The target is a DUF692 family multinuclear iron-containing protein from Clostridium gasigenes, possibly a single domain of it.

Target sequence: MLDITHAKITAQYHGWNIRDYIRQLPLNRVVEIHVNGSGYDKDGFPADTHQAMENEDYELLEWVLNYTNPNIVTLEYNGLDSENEETVISSLARQLNEVQRICNSTK

Starting binder sequence: MEKSFLEKLAEALKEEINPIEPEPSFSKPYPLKNFAIVTHLYRKGGKKIIHMQVIRKDKNGKEEILEEIILEILDEN

Predicted structure:
């Protein structure tokens, strides 16, 4: 399993180029890809917040899909500390539609 | 009858999602706080599948599936 977001955060923490770091991983063995949005903690360090994906996250997923052949792509999204179900559904539906588009366009 | 969270989410996806294969889940209202929504996209038997789960993690990292639904994506576009 390749967790793109964890790899992104690791590279950011060390000041490495994200794509150069991922290229060093055994990409030909990847069966499942996990993806989610990430951000920064209160101290300004990169953190796996499980927030909504943004353009950079979609671009990274598309790039990774060109170098892997996974059977499964998994989007993980933690609900915000909110009871606004409609907003959560709208955000997640948008993310799923975009991830599906990227997966279809890449293979 | 009131639709579950995942049934509402399934309706919010693009129109090419059809039909809904799993039986409707009957779920209680629950806050989304401290829950993960995990969605798996894969192929099975030539069909494109969306498998969605609402998962609660306890303090020890044990996961409990509170709701799930499996959908077939109808090709194309």
């Amino acid at each position: 399993m390749l967790d793109i977001t964890h790899a992104k955060i690791t590279a950011q923490y060390h000041g490495w180029n994200i794509r150069d770091y991922i290229r060093q991983l055994p990409l030909n063995r990847v069966v499942e890809i996990h993806v989610n949005g990430s951000g920064y903690d209160k101290d300004g360090f990169p953190a796996d917040t499980h927030q909504a994906m943004e353009n950079e996250d979609y671009e990274l997923l598309e790039w990774v899909l060109n170098y892997t052949n996974p059977n499964i792509v998994t989007l993980e999204y933690n609900g915000l500390d909110s009871e606004n179900e409609e907003t959560v559904i709208s955000s997640l539906a948008r993310q799923l539609n975009e991830v599906q588009r990227i997966c279809n366009s890449t293979k | 009858m009131e639709k579950s969270f995942l049934e509402k989410l399934a309706e919010a996806l693009k129109e090419e999602i059809n039909p809904i294969e799993p039986e409707p889940s009957f779920s209680k209202p629950y806050p989304l706080k401290n829950f993960a929504i995990v969605t798996h996209l894969y192929r099975k038997g030539g069909k494109k599948i969306i498998h969605m789960q609402v998962i609660r993690k306890d303090k020890n990292g044990k996961e409990e599936i509170l709701e799930e639904i499996i959908l077939e994506i109808l090709d194309e576009n």

All structures and binding effects here come from computation rather than measurement.

## Trial 1

What do Glu16Asp, Met52Ile and Ile73Val do to the starting binder? Together they are predicted to be neutral, so the starting design remains the incumbent, the best so far. Binder position 16 has no stable contact either way, and position 52 loses only a faint touch on target Leu96. The shorter Val73 withdraws from target Gln100, but binder Leu41 and Ile50 now meet that residue, perhaps compensating.

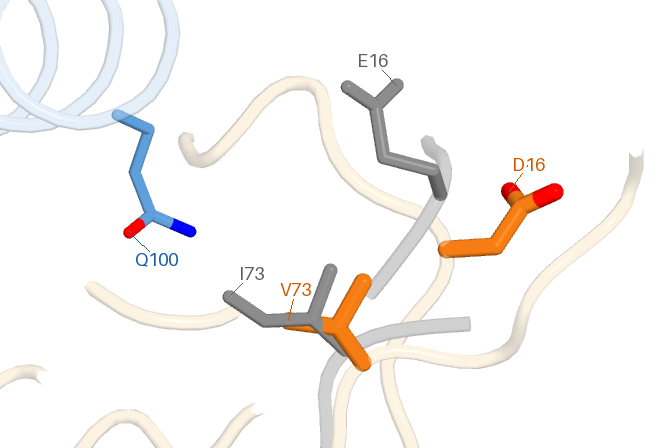
Ile73Val and Glu16Asp with target Gln100; in close-ups, old side chains are gray, new ones orange and target residues blue. Throughout, dashed lines are the polar contacts of just the one model drawn; a bond that most other predictions lack is treated as absent in the text.

## Trial 2

How does the binder fare with Phe5His, Lys33Pro, Ile37Ala and Tyr42Glu? It comes out far behind in the prediction, with no reliable placement on the target. In the incumbent, Phe5 rests against target Glu85, Val88 and Ile89, Ile37 against target Leu92, and Tyr42 against target Ile72. Smaller or more polar replacements plausibly strip away too much nonpolar surface.

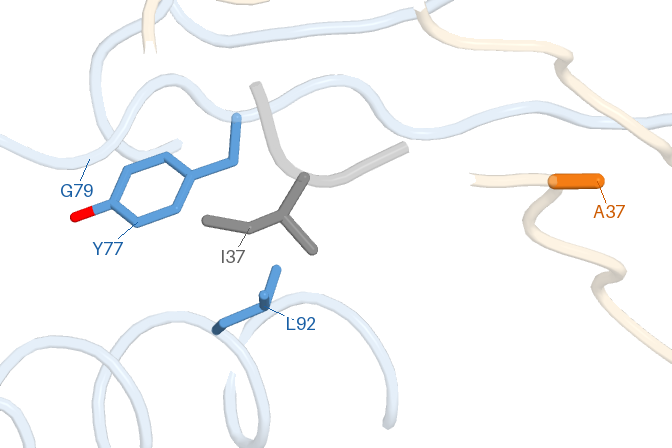
Ile37Ala, laid onto the incumbent's pose, with target Tyr77, Gly79 and Leu92.

## Trial 3

What follows from Ala36Pro, Tyr42Phe and Met52Phe? The variant underperforms badly in silico, and its position on the target is uncertain. Binder Ala36 only grazes the target, but it sits in the second strand, whose backbone pairs with a target strand. Proline lacks an amide hydrogen and could distort that strand, though the two new phenylalanines may share the blame.

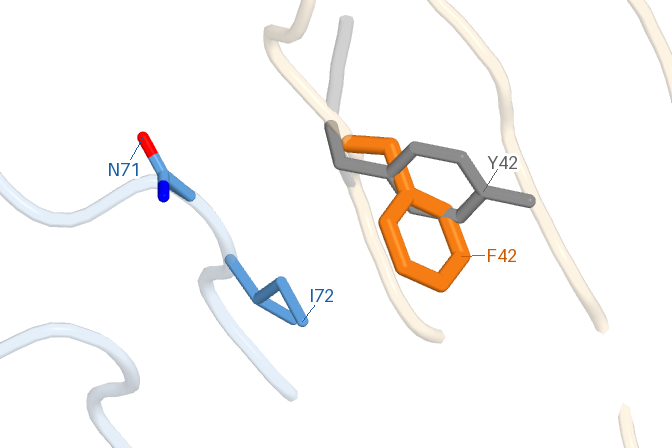
Tyr42Phe with target Asn71 and Ile72.

## Trial 4

What is the effect of Leu9Thr, Ala12Val, Leu32Val and Thr39Leu? The set is predicted to be strongly deleterious, and no trustworthy complex emerges. Leu9, in the binder's first helix, normally covers target Ile89, Leu92 and Ala93, a greasy patch that polar threonine may suit poorly. Binder Thr39 already reaches target Leu96, so leucine could crowd that spot.

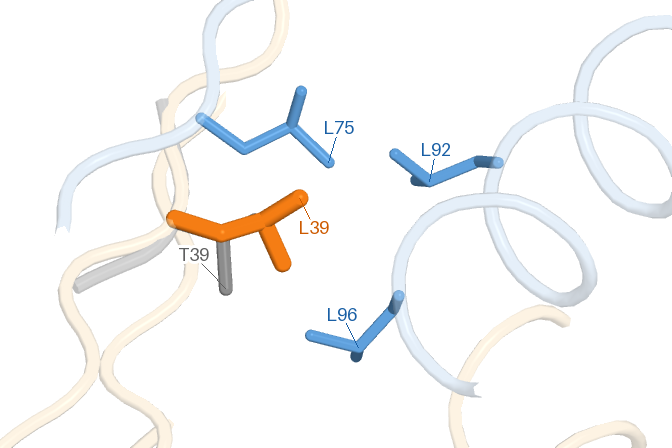
Thr39Leu with target Leu75, Leu92 and Leu96.

## Trial 5

Where do Leu13Val, Ala36His and Val38Ala leave the design? It comes out behind in the prediction. Binder Leu13 spans target Ala93 and Leu96, whereas valine reaches only Ala93, and Ala38 gives up valine's close fit against target Glu76. His36 gains contact with target Asn78, apparently too little to repay the trimming.

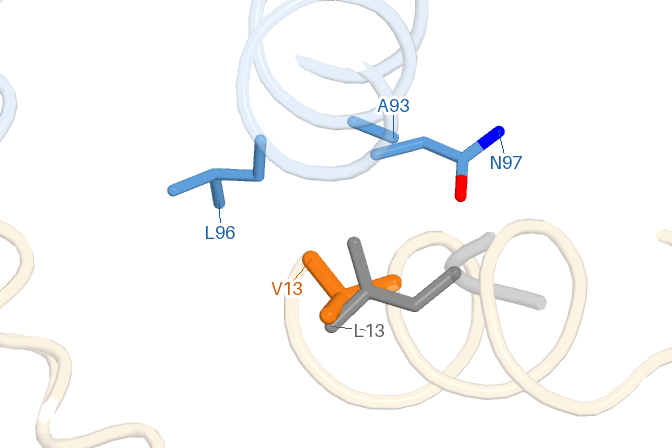
Leu13Val with target Ala93, Leu96 and Asn97.

## Trial 6

How do Lys8Arg, Leu32Ile and Lys48Arg compare with the incumbent? They finish level in silico and are not kept. Arg8 preserves lysine's salt bridge to target Glu85, as its positive charge allows. Ile32, in a binder loop, settles against that same glutamate, while Arg48 loses the hydrogen bond to target Asn104. Gain and loss may cancel.

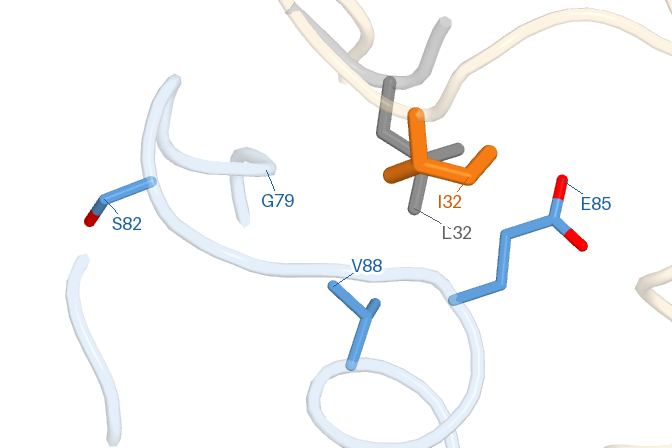
Leu32Ile with target Gly79, Ser82, Glu85 and Val88.

## Trial 7

What happens with Leu9Val, Phe35Val and Leu41Phe? The variant outperforms in silico and becomes the incumbent, carrying all three mutations forward. Binder position 41 keeps its backbone hydrogen bond to target Val73. Where leucine leaned on target Val99, the broader ring also covers target Val73, Leu96 and Gln100, seemingly filling the space between strand and helix.

That likely outweighs the losses: Val9 no longer reaches target Ala93, and position 35 drops its backbone bond to target Gly79. No mutation is tested alone, so the credit remains an inference.

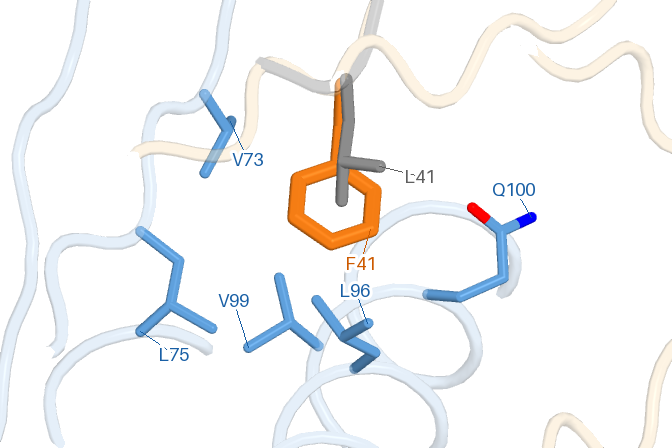
Leu41Phe with target Val73, Leu75, Leu96, Val99 and Gln100.

## Trial 8

What comes of Val9Trp, Glu15Thr, Lys33Tyr and Lys48Thr? They are predicted to be deleterious. Trp9 retains valine's contacts and extends to target Leu96, but binder Leu13 loses that residue, and binder Lys14 loses its hold on target Asn97. The bulky ring may displace the binder's helix. Thr48 still hydrogen-bonds to target Asn104, and positions 15 and 33 shed only marginal contacts.

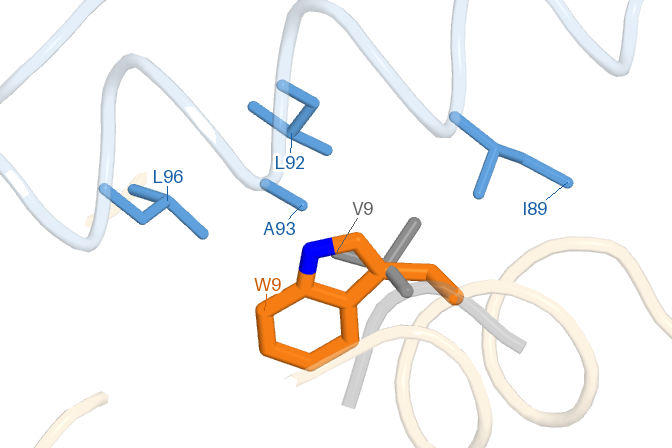
Val9Trp with target Ile89, Leu92, Ala93 and Leu96.

## Trial 9

How does the incumbent respond to Glu16Tyr, Val38Ile, Thr39Ser and Glu63Asp? The variant comes out ahead in the prediction and takes over, with all four mutations. Binder Glu16 had no lasting partner, whereas tyrosine lays its flat ring along target Ala93, Arg94 and Asn97. The longer Ile38 reaches target Glu76.

Ser39 lets go of target Leu96 but keeps the backbone bond to target Leu75, and Asp63 stays off the interface. Binder Leu13 takes over from Lys14 against target Asn97, and binder Ile17 meets target Gln100. Wider coverage of the target helix is a plausible source of the gain.

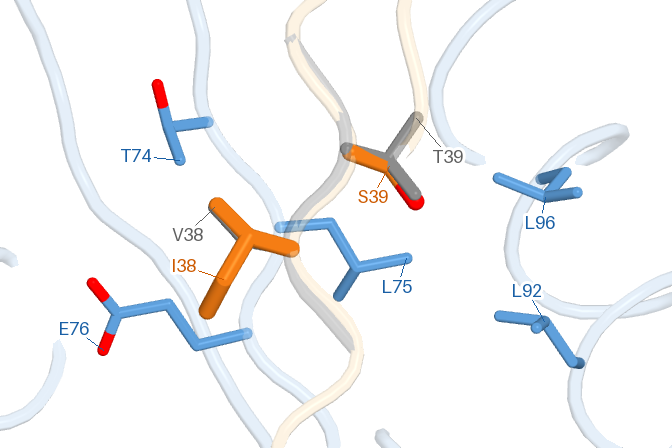
Thr39Ser and Val38Ile with target Thr74, Leu75, Glu76, Leu92 and Leu96.

## Trial 10

What do Ile37Trp, Ile50Glu and Met52Trp bring? The design underperforms by a wide margin in silico. Trp37 adds target Leu96 to its contacts, Trp52 touches that leucine as methionine did, and Glu50 hydrogen-bonds to target Gln100. These contacts do not explain the drop, although binder Ile38 loses target Glu76. Two large rings and a charge beside a nonpolar patch may strain the fit.

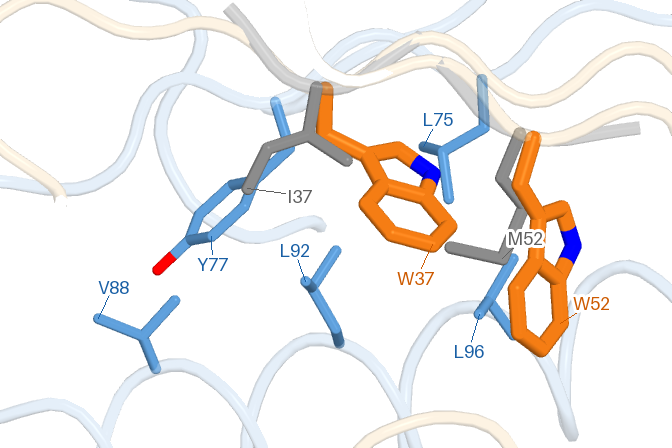
Ile37Trp and Met52Trp with target Leu75, Tyr77, Val88, Leu92 and Leu96.

## Trial 11

What is the result of Lys8Arg, Ala36Lys, Ser39Thr and Phe41Leu? The combination falls behind in the prediction. Arg8 adds a salt bridge to target Glu86, Thr39 regains target Leu96, and Lys36 only skims the surface. Leu41, however, gives up the ring's side-chain contact with target Val73 and Leu96, a likely cost that the additions do not cover.

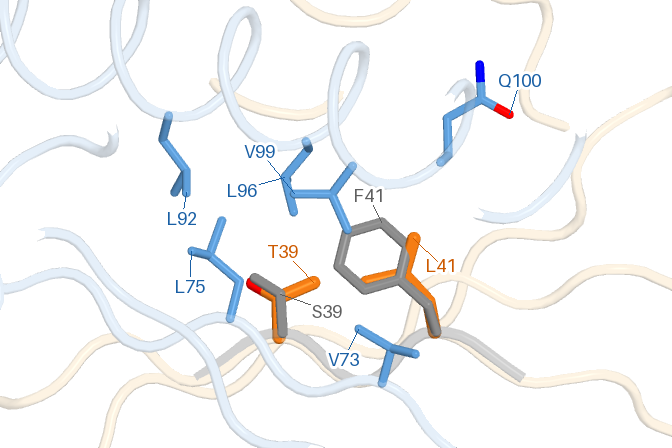
Phe41Leu and Ser39Thr with target Val73, Leu75, Leu92, Leu96, Val99 and Gln100.

## Trial 12

How much do Lys8Arg, Pro31Glu and Lys47Tyr matter? They are predicted to be neutral, and the incumbent stands. Binder positions 31 and 47 make no sustained contact before or after. Arg8 pairs with target Glu86 as well as Glu85, but exposed salt bridges compete with water, which may be why the addition brings no evident benefit.

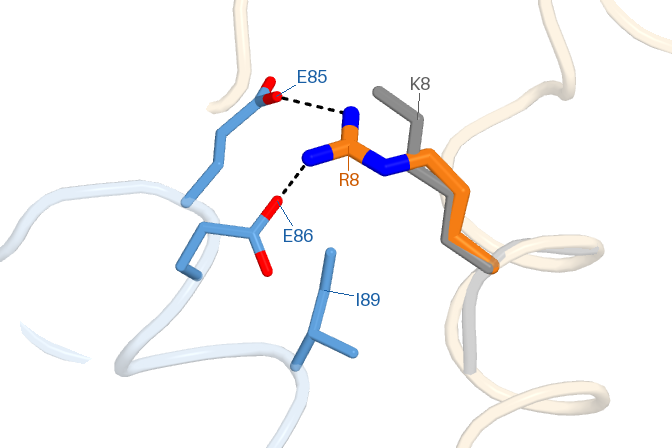
Lys8Arg with target Glu85, Glu86 and Ile89.

## Trial 13

How do Phe5Trp, Phe41Tyr and Tyr42Leu play out? They are predicted to be severely deleterious. Tyr41 hydrogen-bonds to target Asn104 and meets target Cys103, but abandons the nonpolar side chains of target Val73, Leu96 and Val99. Its hydroxyl may draw the ring toward a polar partner. Trp5 also loses target Leu92, and Leu42 scarcely reaches target Ile72, so the damage could be shared.

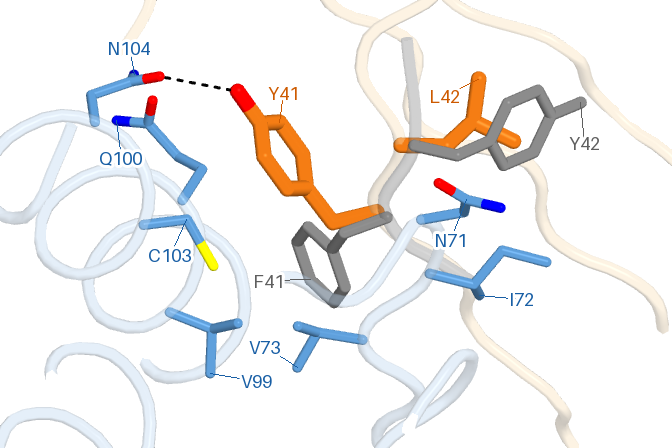
Phe41Tyr and Tyr42Leu with target Asn71, Ile72, Val73, Val99, Gln100, Cys103 and Asn104.

## Trial 14

What about Lys8Arg, Val9Leu, Val35Asp and Phe41Leu? This variant underperforms in silico. Arg8 keeps the salt bridge, and position 35 stays peripheral. Leu9 trades target Ile89 for Ala93, while binder Phe5 slips off target Glu85 and Leu92. Leu41 again fails to cover target Val73 and Leu96, so looser packing at both sites is a reasonable explanation.

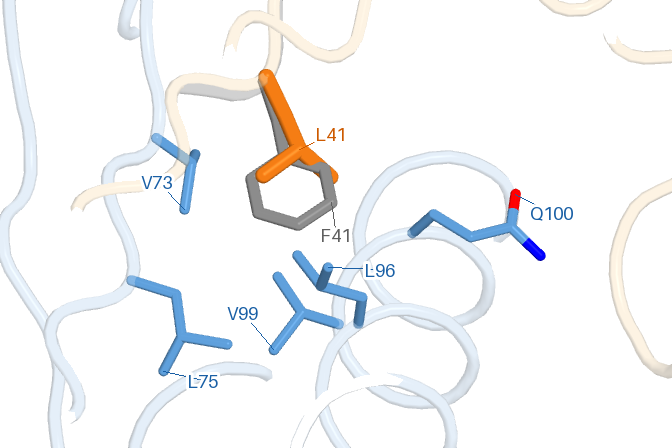
Phe41Leu with target Val73, Leu75, Leu96, Val99 and Gln100.

## Trial 15

Where does the binder land with Asn34Tyr, Val35Tyr, Ala36Met and Ile38Val? It draws level in the prediction, and nothing is retained. Tyr35 meets target Gly79, and Met36 lies against target His50 and Glu76, while Val38 retreats from that glutamate. Tyr34 only brushes target Asp81, as asparagine did. This edge of the interface appears to tolerate exchanging one contact for another.

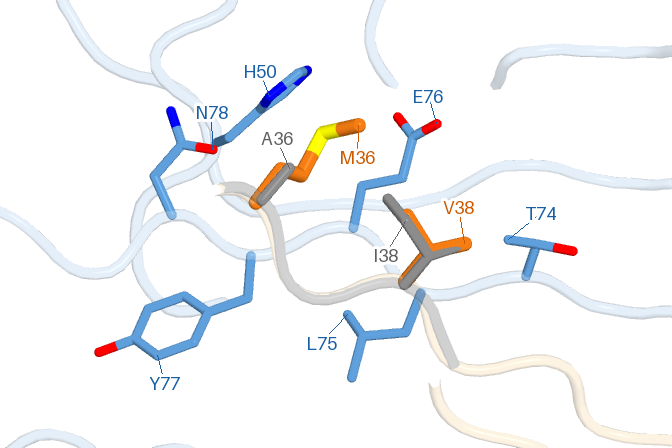
Ala36Met and Ile38Val with target His50, Thr74, Leu75, Glu76, Tyr77 and Asn78.

## Trial 16

What do Val9Pro, Ala12Gln, Leu13Tyr and Tyr42Phe produce? The design comes out far behind in the prediction, without a dependable binding arrangement. Proline at position 9 could kink the binder helix where it meets target Ile89 and Leu92. Larger side chains at 12 and 13 may also crowd the area around target Ala93, and a cost from losing the Tyr42 hydroxyl cannot be excluded.

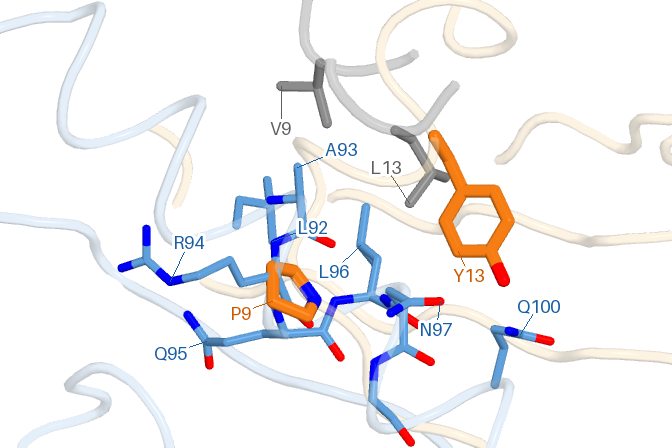
Leu13Tyr and Val9Pro, laid onto the incumbent's pose, with target Leu92 through Glu98 and Gln100.

## Trial 17

What happens under Val9Leu, Ile38Val and Phe41Leu? The three are predicted to be deleterious. Leu9 adds target Ala93 to valine's contacts, and Val38 still meets target Glu76. Leu41 once more loses side-chain contact with target Val73 and Leu96. Phe41Leu is the mutation shared with trials 11 and 14, which makes it the leading suspect without isolating it.

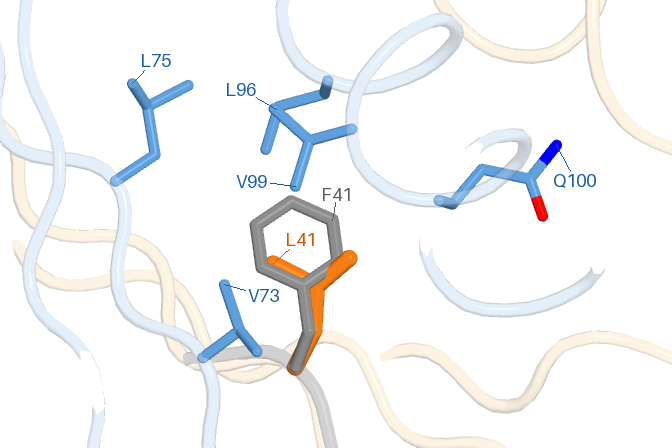
Phe41Leu with target Val73, Leu75, Leu96, Val99 and Gln100.

## Trial 18

How do Ile17Thr, Lys33Arg and Ala36Gly affect the design? In silico it ties with the incumbent, which stays. Thr17 loses isoleucine's contact with target Gln100, while Arg33 moves against target Asp81. Gly36, like alanine, hardly engages target Tyr77 and Asn78. These contacts are probably minor or offset one another.

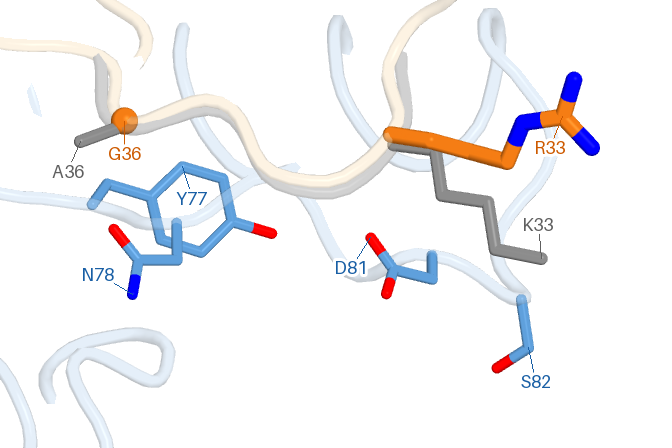
Ala36Gly and Lys33Arg with target Tyr77, Asn78, Asp81 and Ser82.

## Trial 19

What is the outcome of Tyr16Met, Leu32Val, Ser39Arg and Phe41Met? The variant underperforms heavily in silico. Met16 keeps tyrosine's partners, but Val32 pulls back from target Glu85 and Val88. Arg39 and Met41 lose their backbone bonds to target Leu75 and Val73, and the ring's nonpolar contacts vanish. A long, charged side chain facing this hydrophobic region may pry the paired strands apart.

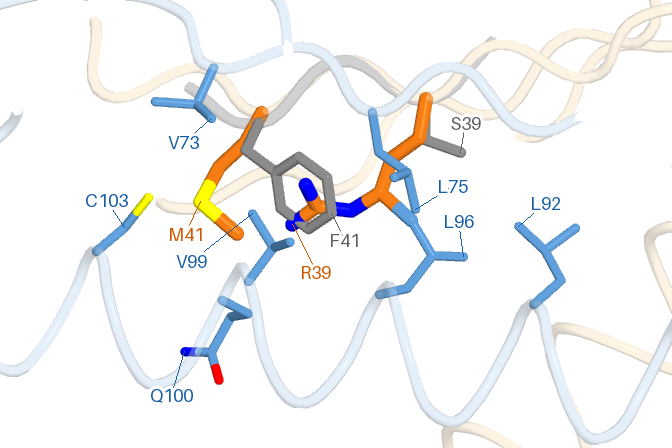
Phe41Met and Ser39Arg with target Val73, Leu75, Leu92, Leu96, Val99, Gln100 and Cys103.

## What this target wants

The best design is the incumbent from trial 9, which carries Leu9Val, Glu16Tyr, Phe35Val, Val38Ile, Thr39Ser, Leu41Phe and Glu63Asp. It comes out far ahead of the start in the prediction, with a confidently modelled interface.

Final binder sequence: MEKSFLEKVAEALKEYINPIEPEPSFSKPYPLKNVAIISHFYRKGGKKIIHMQVIRKDKNGKDEILEEIILEILDEN

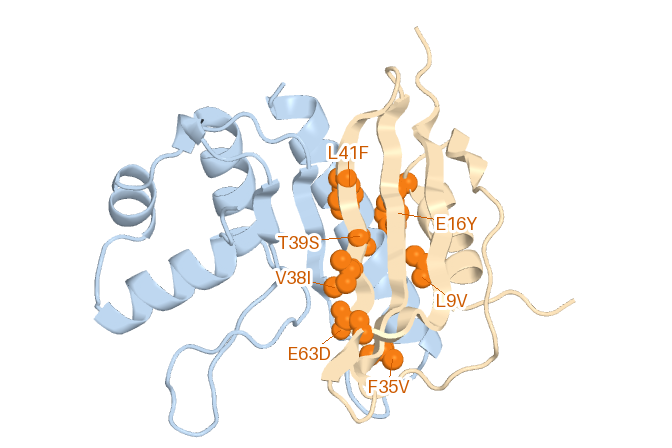
The whole final complex, with the target pale blue, the binder pale orange and side chains that differ from the start as orange spheres.

The predictions favor a binder that pairs with the target's strand while covering the neighboring helix. Binder positions 37, 39 and 41 make backbone bonds to target Tyr77, Leu75 and Val73. Their favored side chains are a medium aliphatic isoleucine at 37, a small residue such as serine at 39, and phenylalanine at 41 to span target Val73, Leu96, Val99 and Gln100. Tyr42 is worth keeping against target Ile72, since every replacement accompanies a large predicted loss, though always alongside other mutations.

On the binder's helix, the predictions favor nonpolar Phe5, Val9 and Leu13 over target Val88, Ile89, Leu92, Ala93 and Leu96, with a broad side chain such as Tyr16 extending the coverage to target Arg94 and Asn97. Lysine or arginine at binder position 8 serves target Glu85, while binder positions 33 to 36 accept considerable variety.

The predictions disfavor sets that put proline in the contacting helix or strand, tryptophan in the closely packed interface, long side chains at 39, or leucine, methionine or tyrosine in place of Phe41. Close nonpolar fit and intact strand pairing appear to matter more than extra polar contacts.